# Fitting a helical minibinder to the surface of MJ0142

The surface this binder covered on MJ0142, a putative toxin from Methanocaldococcus jannaschii, was made of helices and their adjoining loops, with a hydrophobic patch bordered by lysines, glutamates and asparagines. All structures and effects on binding described here came from computer modelling and were not measured.

Target sequence: MRLKIMELRYKRELEKLIEKAEKSLEASENLYNSEFYDFAVSRIYYSMFYCVKALLLTKEINPKKHSGVLKMFAKEFIKTNELDVELFEYINEAYNYRQTADYDATIEIKKEEAEYLLHKGHIFLNKTKKYLISKNILKGENDNTKS

Starting binder, 63 residues: NELNKKFYKRVKKMFDRQIKKVEKKLKKAEESGNSHKARALRARLRRLKRQKEEYLAIFLSDD

Computed backbone of the complex, before any changes:
Amino acid sequence: MRLKIMELRYKRELEKLIEKAEKSLEASENLYNSEFYDFAVSRIYYSMFYCVKALLLTKEINPKKHSGVLKMFAKEFIKTNELDVELFEYINEAYNYRQTADYDATIEIKKEEAEYLLHKGHIFLNKTKKYLISKNILKGENDNTKS
Amino acid sequence: NELNKKFYKRVKKMFDRQIKKVEKKLKKAEESGNSHKARALRARLRRLKRQKEEYLAIFLSDD
């Protein structure tokens, strides 16, 4: 009984993180379409960041700093070959673009850069969900038990 | 060990590309006399080089 309650709590928190990732990516699409590329890039990064927090939660890891989150992602999922190194490249690129967008008003984010990251944000989210489904943490997309 | 070398090389190439892009922007800012932009880009370049060192050490670690 206690283990079931703890398992449901962790699954609920992980599901909320994935929901935040989905909402952040949707917001980034809207910002991109409105030509707010620096804002879009920030939301793309946070979509990936929430994905990584969800992945780390499956290993009971919760770093406090953004740089700690990315380092533990590299150590726990990339170095272990559980996920493709391309995902590390995507989130690291997004992290550095977010640094530019949030802290350096003299450097403009171009449409092509935001478009690239938006595409990679979709890949990142999809591969995160696929991984979590393969671990029986999330339900599959082809679950048609509604009938 | 072979996977660590593969990932090390890939991550190094990624950082080297990012560093080259920032170095190009820095040179342009210095040539145009934009001291505020040049100072910001120097700080960004130092951060990228530190990140490169830290992440490459992860892929060399035996733990």
């Amino acid at each position: 009984m206690r283990l079931k309650i703890m398992e449901l709590r962790y699954k609920r928190e992980l599901e909320k993180l994935i929901e935040k990732a989905e909402k952040s990516l949707e917001a980034s699409e809207n910002l991109y379409n409105s030509e707010f590329y620096d804002f879009a890039v920030s939301r793309i990064y946070y979509s990936m960041f929430y994905c990584v927090k969800a992945l780390l939660l499956t290993k009971e890891i919760n770093p406090k700093k953004h740089s700690g989150v990315l380092k533990m992602f590299a150590k726990e999922f990339i170095k272990t070959n559980e996920l493709d190194v391309e995902l590390f490249e995507y989130i690291n690129e997004a992290y550095n673009y977010r640094q530019t967008a949030d802290y350096d008003a003299t450097i403009e984010i171009k449409k092509e850069e935001a478009e690239y990251l938006l595409h990679k944000g979709h890949i990142f989210l999809n591969k995160t969900k696929k991984y979590l489904i393969s671990k029986n943490i999330l339900k599959g997309e082809n679950d048609n038990t509604k009938s | 060990n072979e996977l660590n070398k593969k990932f090390y090389k890939r991550v190094k190439k990624m950082f080297d590309r990012q560093i080259k892009k920032v170095e190009k922007k820095l040179k342009k800012a210095e040539e145009s006399g934009n001291s505020h932009k040049a100072r910001a880009l120097r700080a960004r370049l130092r951060r990228l080089k530190r990140q490169k060192e830290e992440y490459l050490a992860i892929f060399l670690s035996d733990d």

On the binder's first helix, Val11 and Met14 rested against target Phe88, Phe7 lay by target Ile78 and Val85, and Arg10 formed salt bridges with target Glu86 and Glu89. From the second helix, Tyr55 covered target Leu70, Lys71, Ala74 and Phe88, while binder Ile58, Phe59 and Ser61 gathered around target Lys79.

Every mutation below was in the binder. Each step was built on, and compared with, the best design so far, called the reference.

## The second helix and the tail

Step 1, Lys37→Trp + Gln51→Asn + Tyr55→Phe + Asp62→Glu, came out behind in the prediction. Phe55 kept the tyrosine's packing partners and Trp37 reached target Tyr103 and Asp104, but binder Phe15 and Gln18 lost contacts with target Asn92. Similar losses appeared later without a penalty, so the contacts gave no clear cause.

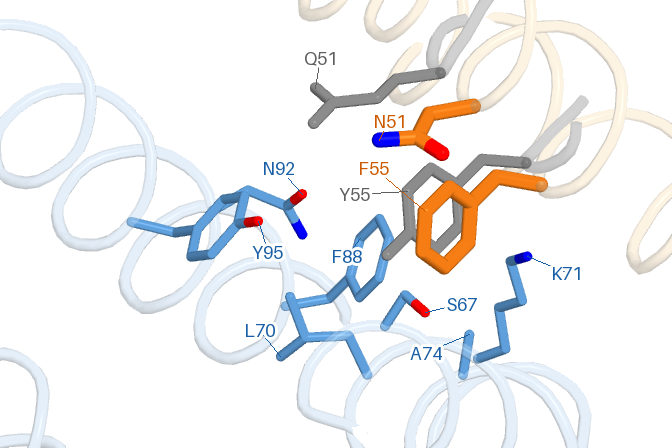
Tyr55→Phe and Gln51→Asn, with old side chains gray and new ones orange, beside target Ser67, Leu70, Lys71, Ala74, Phe88, Asn92 and Tyr95 in blue. Here and below, any dashes link polar atoms that lie close in one sampled model; the description keeps to bonds found in a majority of the models.

With Glu54→Asn + Phe59→Tyr in step 2, computed binding went down. Glu54 had made a salt bridge with target Lys71, and Phe59 had leaned on target Ile78 and Lys79. The variant could not be placed reliably, so any cost from the lost charge or the added hydroxyl remained a guess.

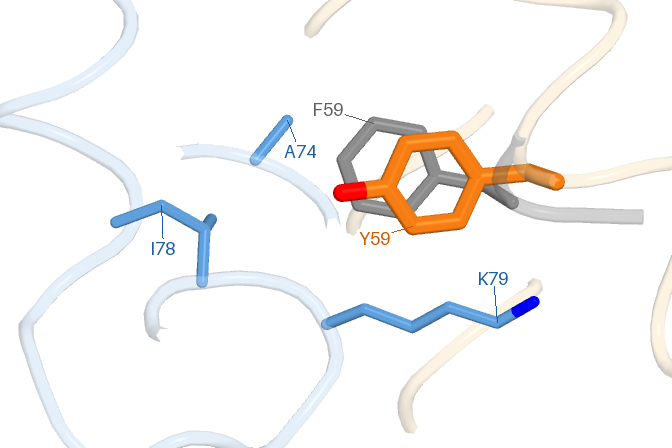
Phe59→Tyr with target Ala74, Ile78 and Lys79.

Ser61→Tyr, alone in step 3, was expected to hurt. The serine, in the binder's tail, had been linked to target Lys79 by a backbone hydrogen bond. A bulky ring may have disturbed that arrangement, though the modelled complex was too uncertain to show it.

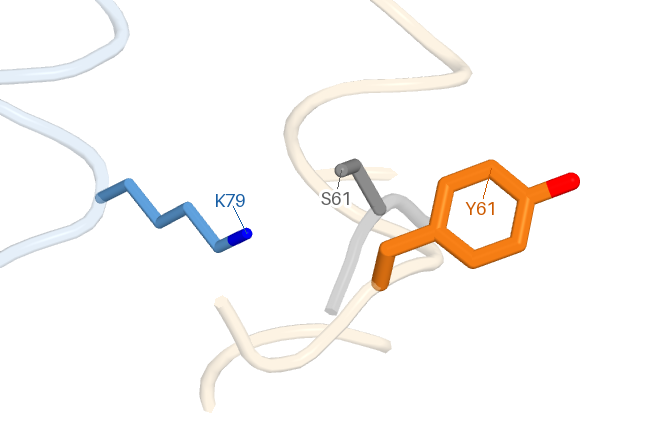
Ser61→Tyr next to target Lys79.

## The first helix and its surroundings

Step 4, Leu3→Ser + Lys25→Ile, left computed binding about level. Leu3 had packed against target Asn81, which the smaller serine only grazed, and neither residue at position 25 held a steady contact. New interactions, including a salt bridge from binder Arg17 to target Glu93, may have compensated. The starting design remained the reference.

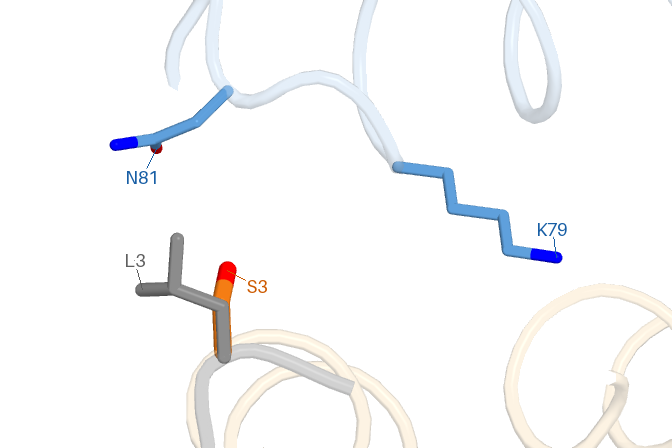
Leu3→Ser near target Lys79 and Asn81.

In step 5, Phe7→Met + Gln18→Asn fell behind in the prediction. Phe7 had touched target Ile78, Lys79, Asn81 and Val85, and Gln18 had hydrogen-bonded to target Asn92 and Asn96. Asparagine, one carbon shorter, might not have reached as far, but no dependable pose emerged and the two mutations could not be separated.

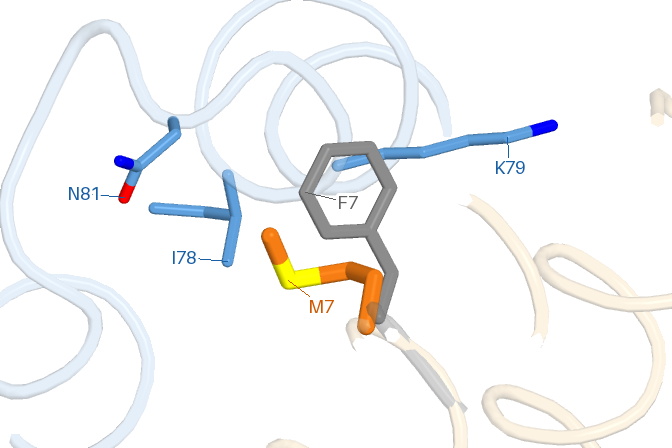
Phe7→Met with target Ile78, Lys79 and Asn81, the old binder overlaid on the new pose.

Step 6 brought Met14→Phe + Arg44→Gln, and computed binding went up by a large margin. Met14 had contacted target Phe88, Glu89 and Asn92. The ring lay across Glu89, Asn92 and Glu93 instead, while binder Phe15 picked up target Phe88. Gln44 kept the arginine's hydrogen bond to target Thr100 without its charge. A broad, rigid ring plausibly suited the carbon stems of those polar target side chains, although either mutation could have contributed. Both were carried forward.

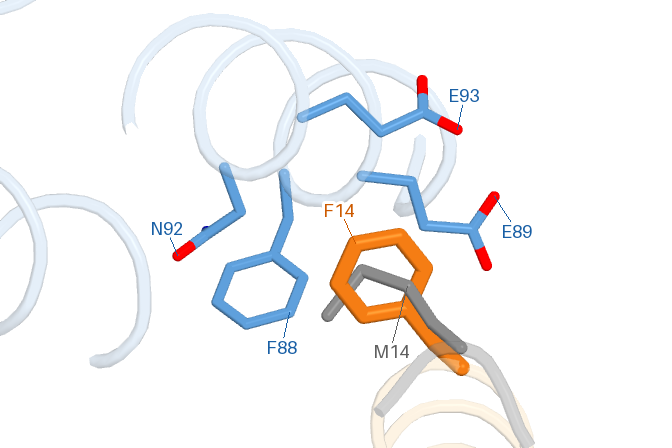
Met14→Phe against target Phe88, Glu89, Asn92 and Glu93.

Leu3→His + Asp62→Pro, step 7, was expected to hurt relative to this new reference. His3 still met target Asn81, whereas Pro62 gave up the aspartate's faint contact with target Lys79. Target Lys71 also lost its salt bridge to binder Glu54 and its packing with Tyr55. Proline restricts the backbone and lacks an amide hydrogen, so it may have unsettled the end of the second helix.

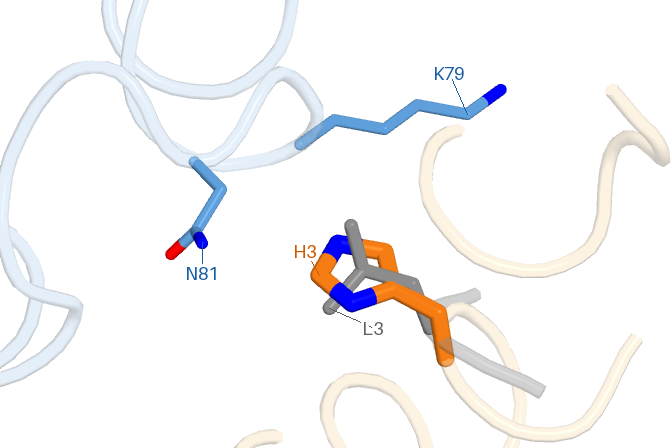
Leu3→His beside target Lys79 and Asn81.

For Phe14→Met + Arg47→Glu in step 8, computed binding dropped. Methionine reached the same target residues as the ring, but Glu47 abandoned the arginine's packing on target Tyr103 and merely brushed Tyr95. Binder Phe15 also came off target Phe88. Removing the ring, reversing a charge near an acidic surface, or both could have been responsible.

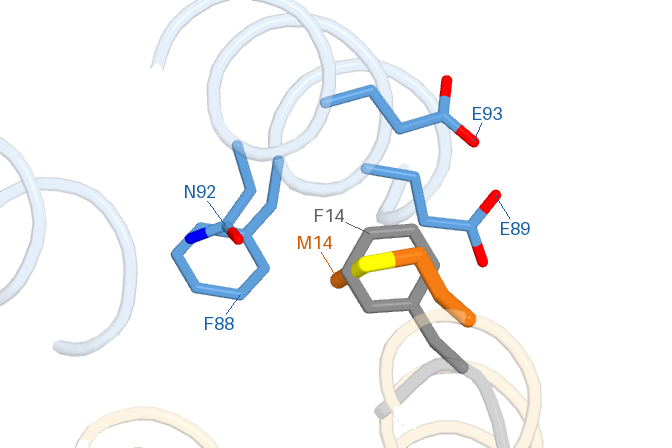
Phe14→Met with target Phe88, Glu89, Asn92 and Glu93.

The single mutation of step 9, Phe7→Leu, came out ahead in the prediction. In the reference, Phe7 had contacted target Lys79, Asn81 and Val85. Leucine exchanged the polar Asn81 for the hydrophobic Ile78 and kept the other two, suggesting that a compact, branched side chain fitted better between target Ile78 and Val85. Leu7 joined the reference.

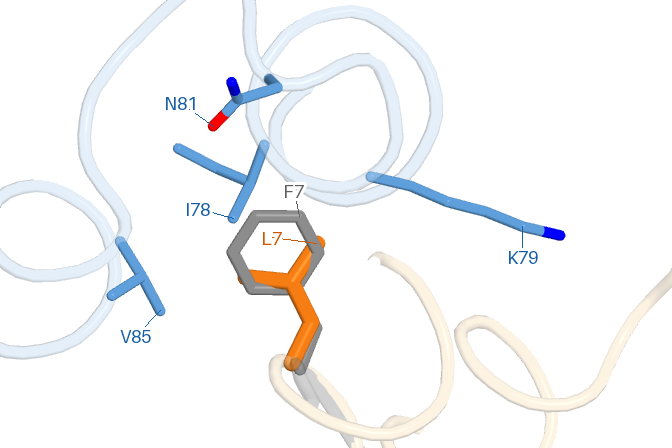
Phe7→Leu among target Ile78, Lys79, Asn81 and Val85.

Step 10, Leu3→His + Asn4→Gly + Phe15→Met + Ala40→Gly, was expected to help slightly. His3 stayed on target Asn81, while positions 4, 15 and 40 let go of target Lys79, Phe88 and Asp104, respectively. Binder Phe14 now reached Phe88 and Tyr55 gained a hydrogen bond to target Asn92, though the Glu54 salt bridge disappeared. The small gain may therefore have been indirect, with neighbours settling into freed space. All four mutations were kept.

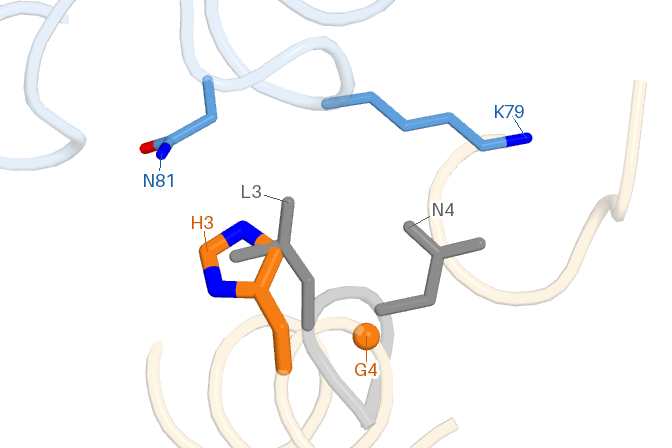
Leu3→His and Asn4→Gly near target Lys79 and Asn81.

## The polar middle and the loop around target Tyr103

Computed binding went down in step 11, with Gln18→Asn + Leu48→Thr + Gln51→His + Asp62→Tyr. Asn18 lost the glutamine's hydrogen bond to target Asn96, and Thr48 lost a marginal contact there. His51 settled against target Tyr95, Tyr62 stayed peripheral, and binder Tyr55 stopped packing on target Leu70 and Asn92. As in step 5, shortening Gln18 was a plausible but unisolated cause.

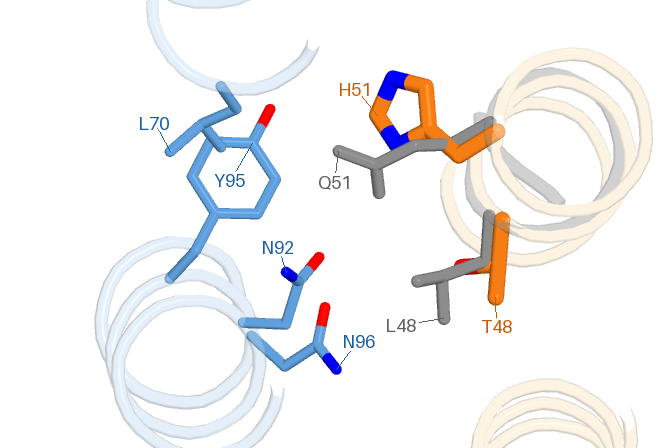
Gln51→His and Leu48→Thr with target Leu70, Asn92, Tyr95 and Asn96.

Gly40→Leu + Asp62→Met, step 12, made little predicted difference and was not retained. Where glycine had no steady partner, Leu40 packed against target Tyr103 and made a backbone hydrogen bond to it. Met62 only skimmed target Lys79, as the aspartate had. The additions at this edge were perhaps worth little, or were offset by packing lost from binder Leu7 and Tyr55.

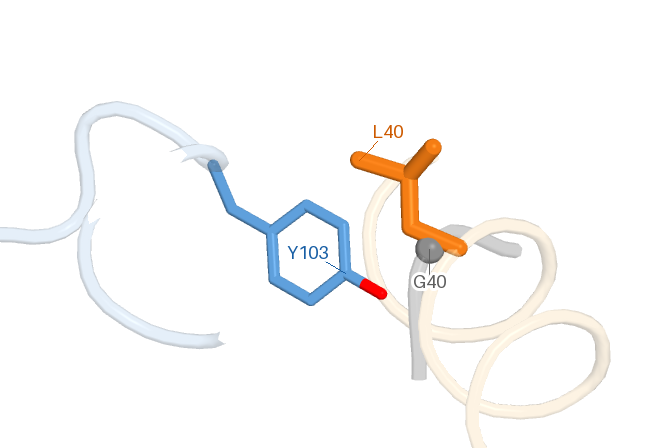
Gly40→Leu beside target Tyr103.

Step 13 combined Arg10→Tyr + Phe14→Met + Gln18→Leu + Gln51→Met and finished roughly even in the prediction. Tyr10 replaced the arginine's salt bridges with a hydrogen bond to target Glu89, and Met14 no longer reached target Glu93. Leu18 traded the bond to target Asn96 for packing on Asn92 and Glu93, while Met51 lay against target Tyr95. New salt bridges from binder Arg17 to target Glu89 and Glu93 may have helped balance the losses. The reference stayed as it was.

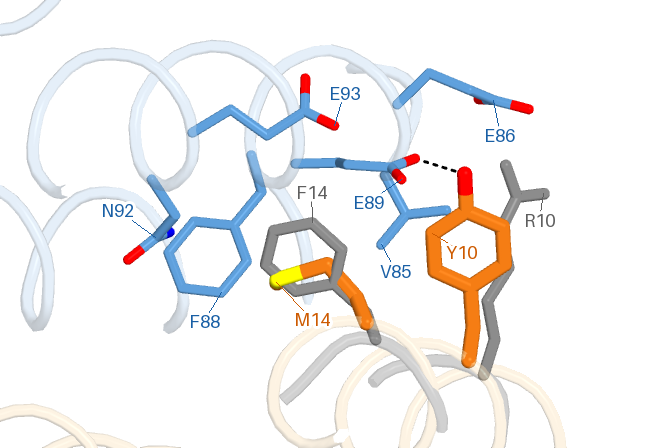
Phe14→Met and Arg10→Tyr with target Val85, Glu86, Phe88, Glu89, Asn92 and Glu93.

After Lys25→Leu in step 14, computed binding hardly moved. The lysine had no stable target contact and the leucine only grazed target Thr100 and Ile107, so the position was probably too peripheral to matter, in line with step 4. The mutation was not kept.

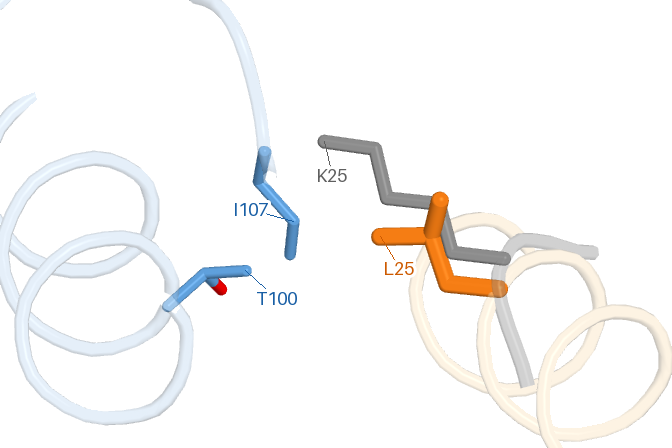
Lys25→Leu near target Thr100 and Ile107.

Step 15, Phe14→Met + Gly40→Ala, came out behind in the prediction. Met14 retained target Phe88, Glu89 and Asn92 but lost Glu93. Ala40 added contacts with target Asp104 and Ile107, while binder Tyr55 slipped off target Leu70 and Ala74. Together with steps 6 and 8, this suggested a preference for phenylalanine at position 14, one that the other mutations in step 13 may have masked.

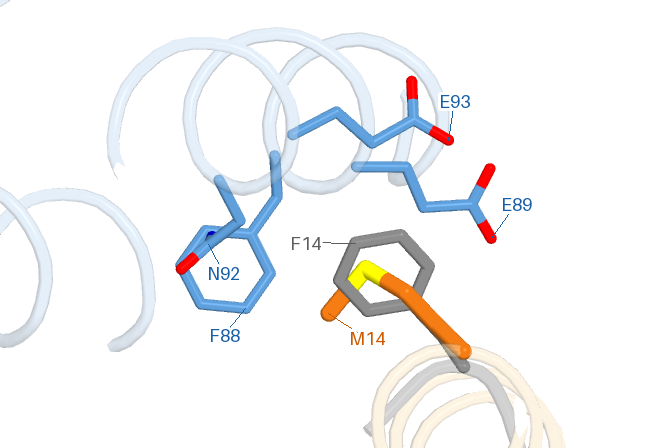
Phe14→Met facing target Phe88, Glu89, Asn92 and Glu93.

## The interface as a whole

The best design was the reference from step 10, far ahead of the start in predicted binding and with a confidently modelled interface. It carried Leu3→His + Asn4→Gly + Phe7→Leu + Met14→Phe + Phe15→Met + Ala40→Gly + Arg44→Gln.

Final sequence: NEHGKKLYKRVKKFMDRQIKKVEKKLKKAEESGNSHKARGLRAQLRRLKRQKEEYLAIFLSDD

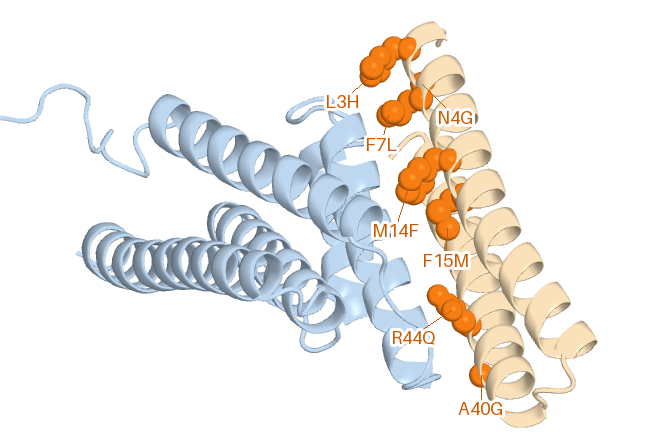
The final complex, with the target pale blue, the binder pale orange and side chains that differ from the start as orange spheres.

The predictions favored a hydrophobic core of binder Leu7, Val11, Phe14, Tyr55 and Phe59, spread over target Ala74, Ile78, Val85 and Phe88. Leucine over phenylalanine at position 7 was the only gain traced to a single mutation. An aromatic ring at position 14 had repeated support, always alongside other changes. Around this core, the favored design kept long polar side chains: Arg10 for target Glu86 and Glu89, Gln18 for target Asn96, and Gln44 for target Thr100, although the first two were replaceable in one combination.

The predictions argued against tyrosine at binder position 61, where the tail joined Ile58 in holding target Lys79 through backbone hydrogen bonds. More tentatively, they disfavored Asn18, Glu47, Pro62 and the pairing of Asn54 with Tyr59 in the binder. Extra hydrophobic bulk at binder positions 25 and 40 brought no predicted benefit.